The target is a NIPSNAP domain-containing protein from Pseudomonadota; the chain used here may be only one domain of it. The binder is a 93-residue minibinder. All structures and effects on binding described below come from a structure prediction model, and none has been measured in a laboratory.

Target sequence: MIHQLRIYEIFEHNKAAFHVRFRDHAARIMRTRYGFRIVAMWESRFGEQTEFVYVLEWPDEAAKTAGWAAFMADAEWTEIKRVTHAEHGLMVGQIEDRLLTPVDYSPVAGRSLLALDR

Starting binder sequence: MTLQELQKKVQEIVKRIAANKKDKEANAELVETINQIQKKMHEEEGGKGPLPKKLTEEQAKEAAFNLISYQRKNGEITKEEAEELREALGVPQ

Predicted starting complex, target first:
Amino acid sequence: MIHQLRIYEIFEHNKAAFHVRFRDHAARIMRTRYGFRIVAMWESRFGEQTEFVYVLEWPDEAAKTAGWAAFMADAEWTEIKRVTHAEHGLMVGQIEDRLLTPVDYSPVAGRSLLALDR
Amino acid sequence: MTLQELQKKVQEIVKRIAANKKDKEANAELVETINQIQKKMHEEEGGKGPLPKKLTEEQAKEAAFNLISYQRKNGEITKEEAEELREALGVPQ
């Protein structure tokens, strides 16, 4: 099991539209079509930059690579990006992407033992 | 040309695209310059494995977007310059 940290540069002037797009489209398509497991999502400020931060969980790197390739080729997602870019301009700037190995004392690594049957 | 010179050339080509997004010569130069950068990086990494495949115009614009973001992160261009150049590429994110 591995985690993937994603940090998007987003912009104050159109972040409301970014959040609508991510919530209603990106996250939906990720979860329902391509099996993405989204662990958590946050908005953050780092210096003058507004960021959208999220963590994904994958069984291994092969699953991660295949899932991302499929999502990025999705025709509905491609069209949504085109339409929202035309309407709102650039909504995502720089993206940081880091592979994480969970440590065994992390709350997310083992999940709660009380939740093993979920 | 050195890798640094090629990367700087990307900025100038994108400025030409900003002035006229239908400039076929500037778009073709972008594709060629990005392909040269990938080839140069391959050589500097030891030249092992297959040569990078040549990119389409859309793929070259995506690569240029990522390069400009990296140049901003490294302090080579300002935030404002990066925003202008990335907007000129018109690549939906």

The target's site mixes several chemistries. Its strands contribute Glu9, Gln49, Gly93, Gln94 and Glu96, its helices Arg21, Lys81, Arg82 and His85, and its loops Phe11, Leu90 and Val92. The starting binder meets it with helix 3 (Phe65, Ser69, Lys73), helix 4 (Arg86) and its C-terminal tail (Pro92, Gln93). Each trial changes two binder residues in the parent sequence, the best design so far.

## Trial 1: S69D and R86F

Problem: Ser69 on helix 3 becomes Asp, and Arg86 on helix 4 becomes Phe. What happens to predicted binding?

Solution: Predicted binding is reduced, and the parent sequence stays. In the parent, Ser69 packs against the target's Gln94 and Arg86 forms a salt bridge with its Glu9. The variant has no reliable pose, so its new contacts cannot be read. Asp may be unwelcome because it adds negative charge to a site that already holds Glu9 and Glu96.

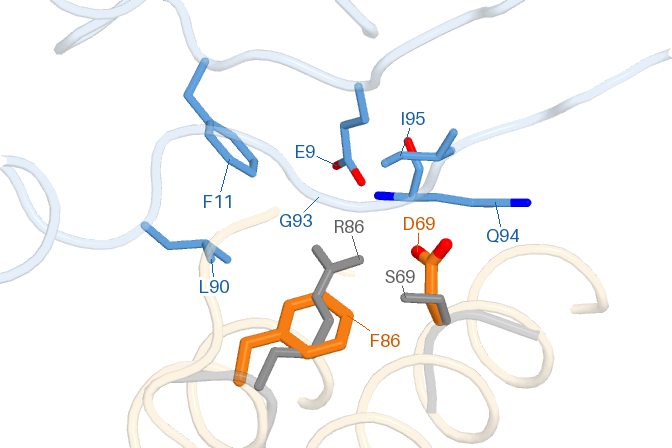
S69D and R86F laid onto the earlier pose, with old side chains gray, new ones orange and target residues, including Glu9, Leu90 and Gln94, blue. These views use one predicted model apiece and draw its polar contacts as dashes; the description keeps to bonds found in a majority of the models.

## Trial 2: F65M and R86T

Problem: Phe65 on helix 3 becomes Met, and Arg86 becomes Thr. Does the interface tolerate both?

Solution: It does not: predicted affinity falls, and the parent sequence is kept. Phe65 rests on the target's Leu90 and Gly93, while Arg86 pairs with Glu9. With both replaced, the model no longer places the binder with confidence. Met is nonpolar but lacks an aromatic ring, which may matter here; the trial cannot separate the two substitutions.

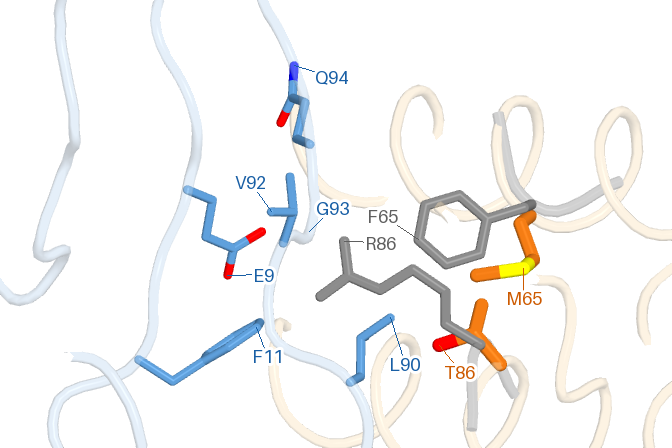
F65M and R86T laid onto the earlier pose, near the target's Glu9, Leu90 and Gly93.

## Trial 3: F65L and R86S

Problem: The same two positions now receive Leu and Ser. Is this pair any better suited?

Solution: Predicted binding is again reduced, and the parent sequence stands. The contacts at stake are Phe65 with the target's Leu90 and Gly93, and Arg86 with its Glu9. No trustworthy pose replaces them. Leu is greasy but smaller than Phe and not aromatic, so it probably covers less of this surface.

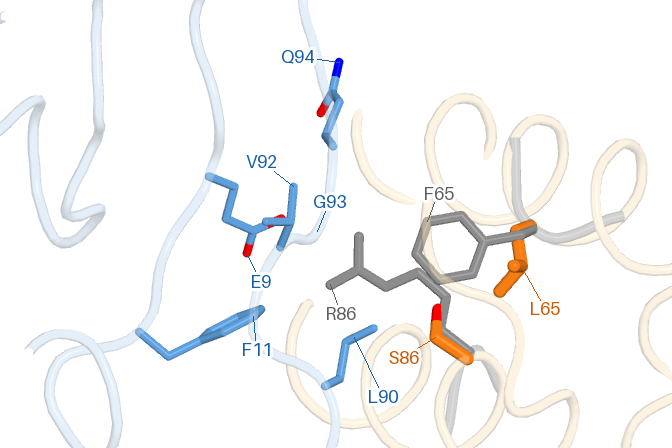
F65L and R86S laid onto the earlier pose, near the target's Glu9, Leu90 and Gly93.

## Trial 4: V91M and P92L

Problem: In the C-terminal tail, Val91 becomes Met and Pro92 becomes Leu. Do larger nonpolar side chains help?

Solution: No, predicted affinity falls and neither substitution is kept. Val91 only grazes the target's His85 and Leu90, but Pro92 sits against Lys81, Arg82 and His85. The variant's pose is too uncertain to show what becomes of these contacts. Since both new residues are also nonpolar, the contacts alone do not explain the loss.

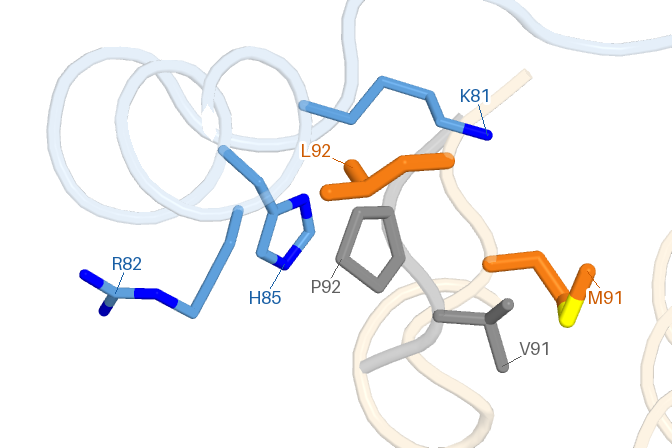
V91M and P92L near the target's Lys81, Arg82 and His85.

## Trial 5: K73H and Q93F

Problem: Lys73 on helix 3 becomes His, and Gln93 at the chain's end becomes Phe. What is the effect?

Solution: Predicted binding is reduced, so the parent sequence remains. Lys73 makes a salt bridge with the target's Glu96. Gln93 uses its backbone to hydrogen-bond Arg21 and packs against Leu90 and Val92. The model offers no dependable pose for the variant. One likely factor is charge, as His is less dependably positive than Lys opposite Glu96.

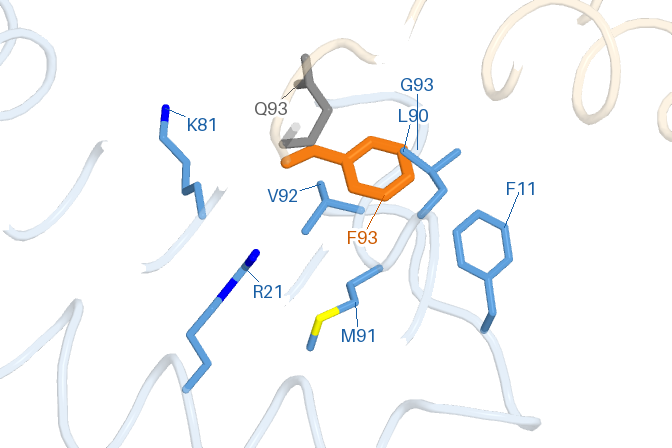
Q93F laid onto the earlier pose, near the target's Arg21, Leu90 and Val92.

## Trial 6: F65L and S69G

Problem: Two helix 3 residues shrink, Phe65 to Leu and Ser69 to Gly. Can the helix spare the bulk?

Solution: Apparently not, because predicted affinity falls and the parent sequence is retained. Phe65 covers the target's Leu90 and Gly93, and Ser69 touches Gln94. Confidence in the pose is lost once both change. Together the substitutions remove a ring and a side chain, which probably leaves less surface to pack with.

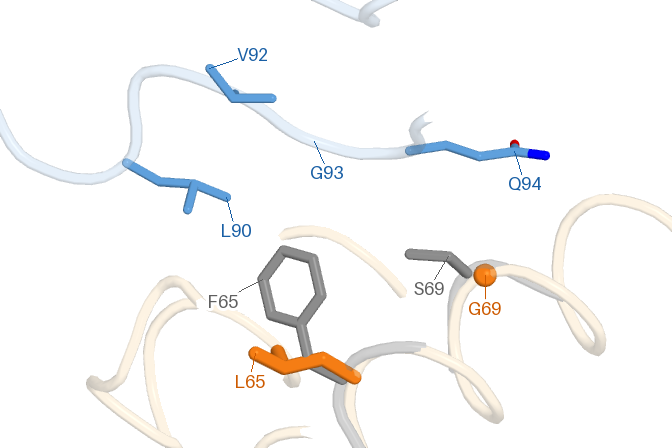
F65L and S69G laid onto the earlier pose, near the target's Leu90, Gly93 and Gln94.

## Trial 7: F65H and Q93V

Problem: Phe65 becomes His, and Gln93 becomes Val. Does a polar ring serve at position 65?

Solution: Predicted binding is reduced, and the parent sequence carries on. Phe65 packs on the target's Leu90 and Gly93; Gln93 packs on Leu90 and Val92 and bonds to Arg21 through its backbone. The variant yields no clear pose. His keeps a ring but is more polar than Phe, a probable handicap against Leu90, though Q93V may share the blame.

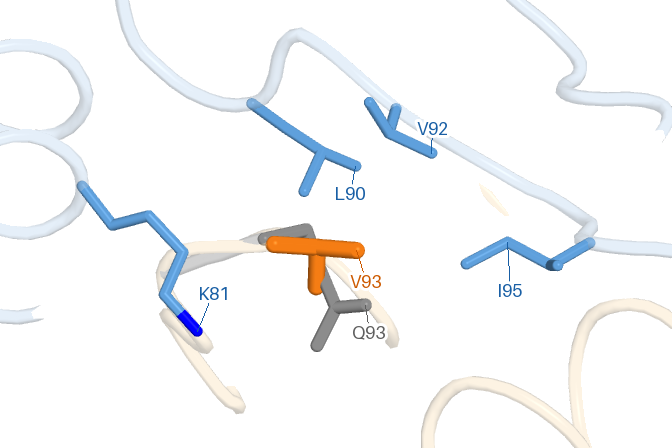
Q93V near the target's Lys81, Leu90 and Val92.

## Trial 8: K22V and E32S

Problem: Lys22 lies in a loop and Glu32 on helix 2. Both lose their charge, to Val and Ser. Does binding respond?

Solution: Predicted binding is essentially unchanged, and the parent sequence is kept. Neither residue has a steady contact with the target before or after. That fits the result: substitutions this far from the interface have little direct way to alter it.

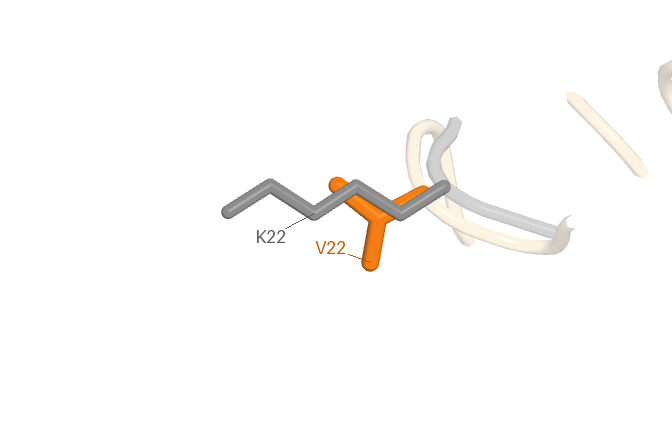
K22V, with no target residue close enough to be drawn.

## Trial 9: Y70T and R86W

Problem: Tyr70 on helix 3 becomes Thr, and Arg86 becomes Trp. What does a large aromatic do at position 86?

Solution: Predicted binding is greatly improved, and both substitutions join the parent sequence. Arg86 gives up its salt bridge with the target's Glu9, and Trp86 packs on Leu90, Gly93 and Gln94 instead. Lys79 now pairs with Glu9, and Ser69 gains a backbone hydrogen bond to Gln94. Trp's broad nonpolar surface probably suits Leu90. Residue 70 touches no target residue in either design, so R86W is the likelier source, though the two were not separated.

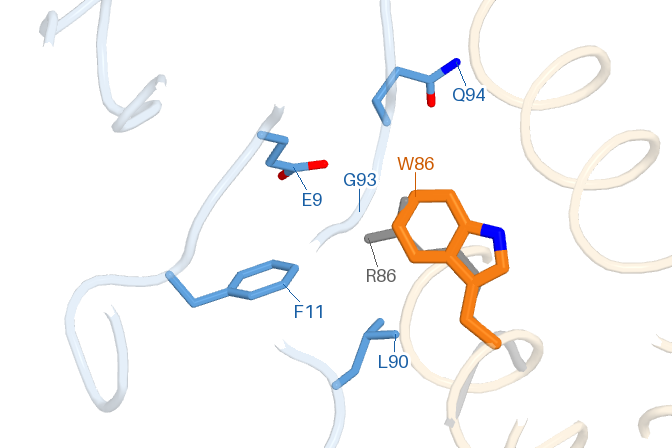
R86W near the target's Glu9, Leu90, Gly93 and Gln94.

## Trial 10: R72N and W86Y

Problem: Arg72 on helix 3 becomes Asn, and the new Trp86 becomes Tyr. Will smaller polar and aromatic groups do?

Solution: Predicted affinity falls sharply, and the parent sequence stays. Arg72 holds the target's Glu9 in a salt bridge and hydrogen-bonds Gln49, while Trp86 covers Leu90, Gly93 and Gln94. The variant's pose cannot be trusted. Asn has no charge to offer Glu9, which is a plausible cause, but Tyr's smaller surface may contribute too.

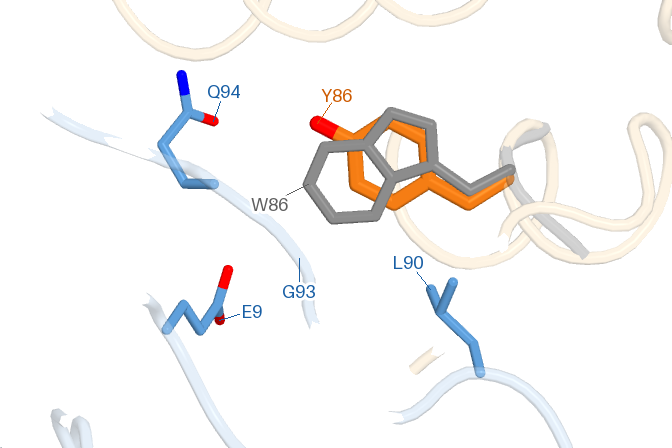
W86Y laid onto the earlier pose, near the target's Leu90, Gly93 and Gln94.

## Trial 11: K39A and E83H

Problem: Lys39 on helix 2 becomes Ala, and Glu83 on helix 4 becomes His. Which way does binding move?

Solution: Predicted binding is improved, and the parent sequence now carries both. Glu83 sits near the target's Glu9, a pairing of like charges; His83 packs on Phe11 instead. The salt bridge from Lys79 to Glu9 disappears, yet the design still gains. Relief of repulsion is a reasonable explanation, and residue 39 has no steady target contact.

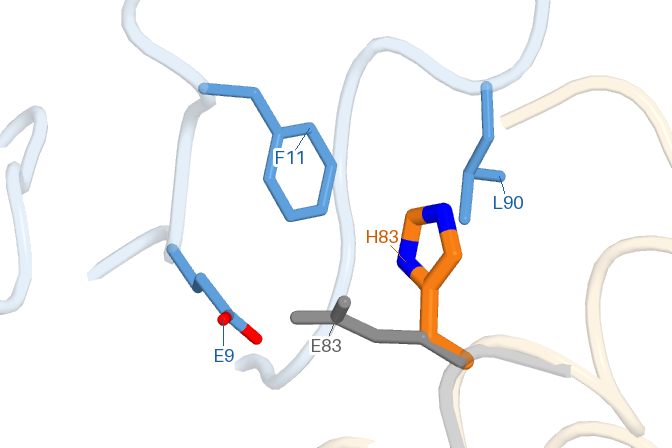
E83H near the target's Glu9, Phe11 and Leu90.

## Trial 12: R72Y and P92V

Problem: Arg72 becomes Tyr, and Pro92 becomes Val. Can either position accept the swap?

Solution: The pair brings a large drop in predicted binding and is set aside. Arg72 engages the target's Glu9 and Gln49 and packs on Gln94; Pro92 lies against Lys81, Arg82 and His85. No confident arrangement emerges for the variant. Tyr is normally uncharged, so losing the partner for Glu9 probably hurts, while the share due to P92V is unknown.

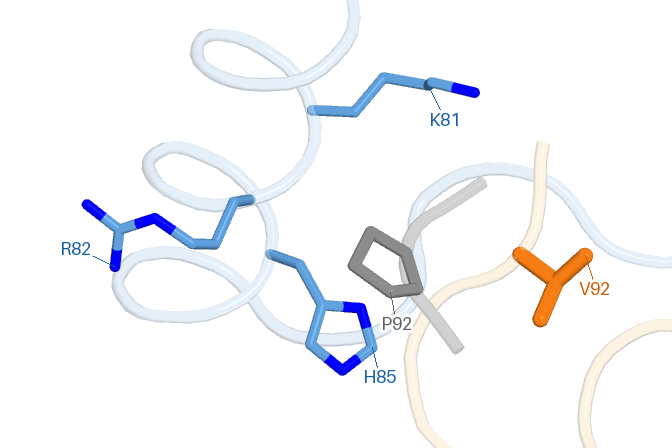
P92V laid onto the earlier pose, near the target's Lys81, Arg82 and His85.

## Trial 13: S69A and P92E

Problem: Ser69 becomes Ala, and Pro92 becomes Glu, facing a basic part of the target. Does the added charge pay?

Solution: Predicted binding is reduced, and the parent sequence holds. Glu92 still packs on the target's Lys81, Arg82 and His85, and Ala69 packs on Gln94 but loses its backbone hydrogen bond there. Phe65 regains Gly93, and Arg72 exchanges Gln49 for Gln94. Lys73 loses its salt bridge with Glu96, a possible cost, but with contacts both gained and lost the explanation stays open.

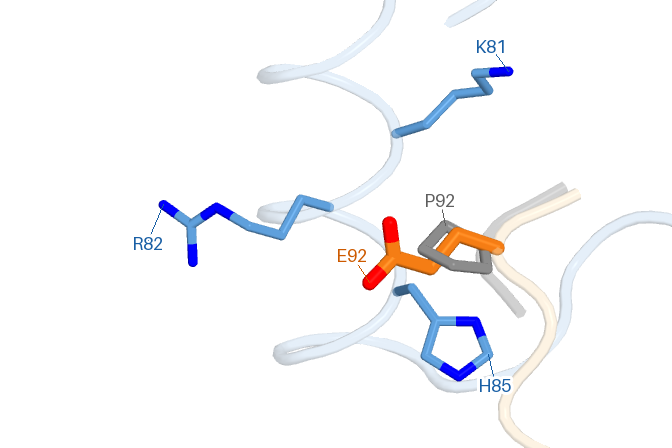
P92E near the target's Lys81, Arg82 and His85.

## Trial 14: R72V and Q93E

Problem: Arg72 becomes Val, and Gln93 becomes Glu. Can a new charge at the tail offset a lost one on helix 3?

Solution: Predicted affinity falls sharply, so the parent sequence is unchanged. The binder shifts on the target. Glu93 forms a salt bridge with Arg21 and packs on Tyr8, Trp77 and Val92, but Val72 keeps only Gln94, and Pro92 leaves Arg82 and His85. Val cannot replace Arg's charge opposite Glu9, and the new contacts evidently do not compensate in the model.

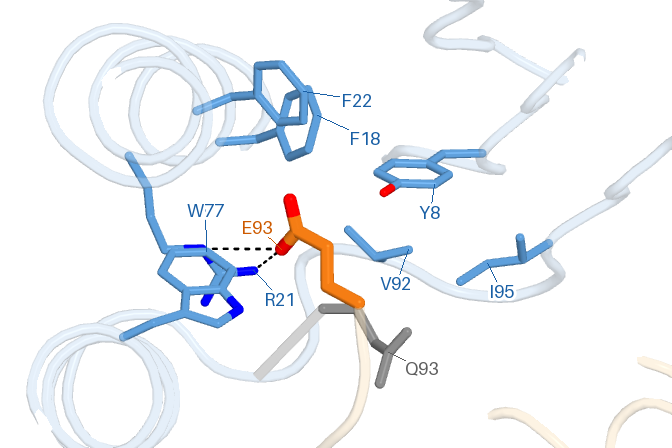
Q93E, with the old binder laid onto the new pose, near the target's Tyr8, Arg21, Trp77 and Val92.

## Trial 15: N66K and H83L

Problem: Asn66 on helix 3 becomes Lys, and His83 becomes Leu. Is a nonpolar side chain better at 83?

Solution: Predicted binding is improved, and both substitutions enter the parent sequence. Leu83 keeps the packing on the target's Phe11, and Lys79 recovers its salt bridge with Glu9, although Trp86 loses touch with Gln94. Leu is less polar than His and so probably a better match for Phe11. Residue 66 makes no steady target contact, but its effect is not isolated.

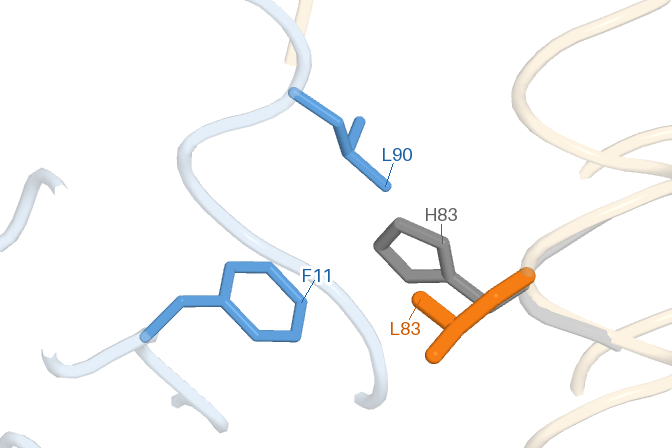
H83L near the target's Phe11 and Leu90.

## Trial 16: F65V and R72L

Problem: Phe65 becomes Val, and Arg72 becomes Leu. Can helix 3 rely on aliphatic side chains?

Solution: Predicted binding is strongly reduced, and the parent sequence remains. Phe65 packs on the target's Leu90, and Arg72 bridges to Glu9 and hydrogen-bonds Gln49. The model finds no secure pose without them. Leu carries no charge for Glu9 and Val is much smaller than Phe, so either loss could contribute.

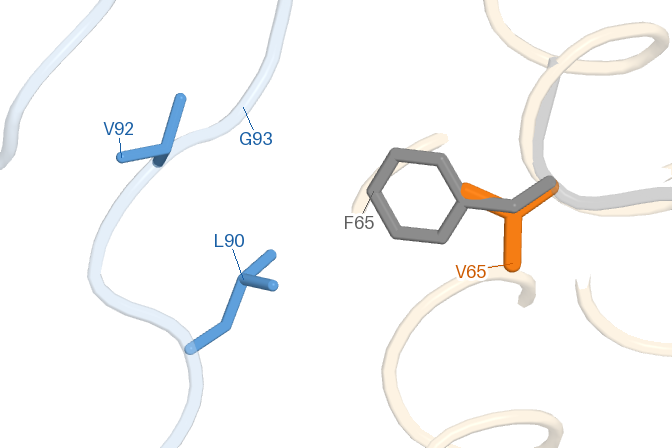
F65V laid onto the earlier pose, near the target's Leu90, Val92 and Gly93.

## Trial 17: F65H and V91T

Problem: Phe65 becomes His, and Val91 becomes Thr. Do polar groups find partners here?

Solution: They do, yet predicted affinity falls by a wide margin and the parent sequence stays. In a shifted pose, His65 hydrogen-bonds the backbone of the target's Gly93 and packs on Ile95, while Thr91 bonds to Arg21. Glu58 and Glu62 gain salt bridges with Lys81 and Arg6. However, Phe65's packing on Leu90 and all of Pro92's contacts vanish, and that lost packing probably outweighs the polar gains.

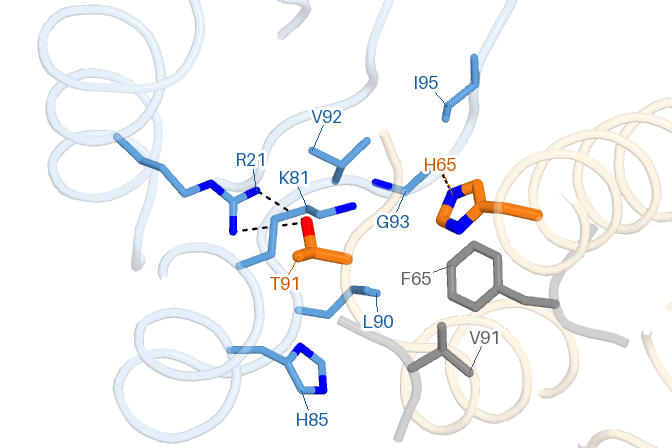
F65H and V91T near the target's Arg21, Lys81, Leu90, Gly93 and Ile95.

## The best design

The best design is the parent sequence left after trial 15. It carries K39A, N66K, Y70T, E83L (reached through His) and R86W. Its predicted binding is far better than the starting design's, and its modelled interface is confident.

Final binder sequence: MTLQELQKKVQEIVKRIAANKKDKEANAELVETINQIQAKMHEEEGGKGPLPKKLTEEQAKEAAFKLISTQRKNGEITKEEALELWEALGVPQ

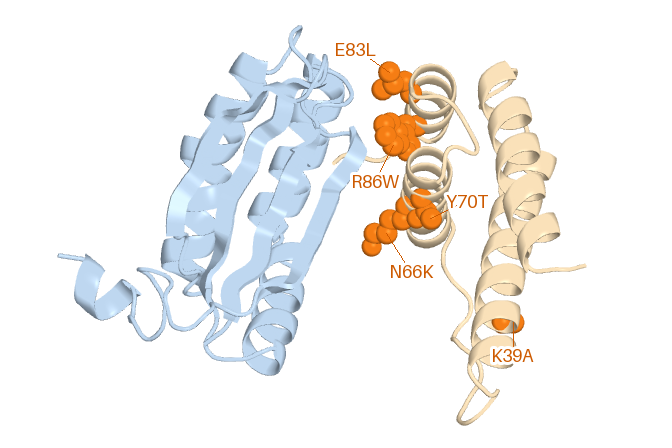
The whole final complex, with the target pale blue, the binder pale orange and the side chains that differ from the start as orange spheres.

## What this target wants from a binder

The predictions favor a nonpolar center flanked by positive charge. At binder position 65, keep Phe against the target's Leu90: Met, Leu, His and Val all appear in weaker designs, though always beside a second substitution. At 86, Trp is the favored choice; Phe, Tyr, Thr and Ser occur only in losing pairs. At 83, Leu suits Phe11, His is an intermediate step, and Glu is best avoided near Glu9.

Position 72 calls for Arg, facing Glu9 and Gln49. Asn, Tyr, Val and Leu all lack its charge, and every pair containing one falls sharply. Lys73 and Lys79 add positive charge opposite Glu96 and Glu9, though only Lys73 was itself varied, once.

Small Ser69 is worth keeping beside Gln94, as is the tail of Pro92 and Gln93 against Lys81, Arg82, His85, Arg21, Leu90 and Val92. No replacement tried at these three positions helps, but none was tested alone. Above all, new polar contacts are a poor trade for this packing and charge pairing if they shift the binder's pose.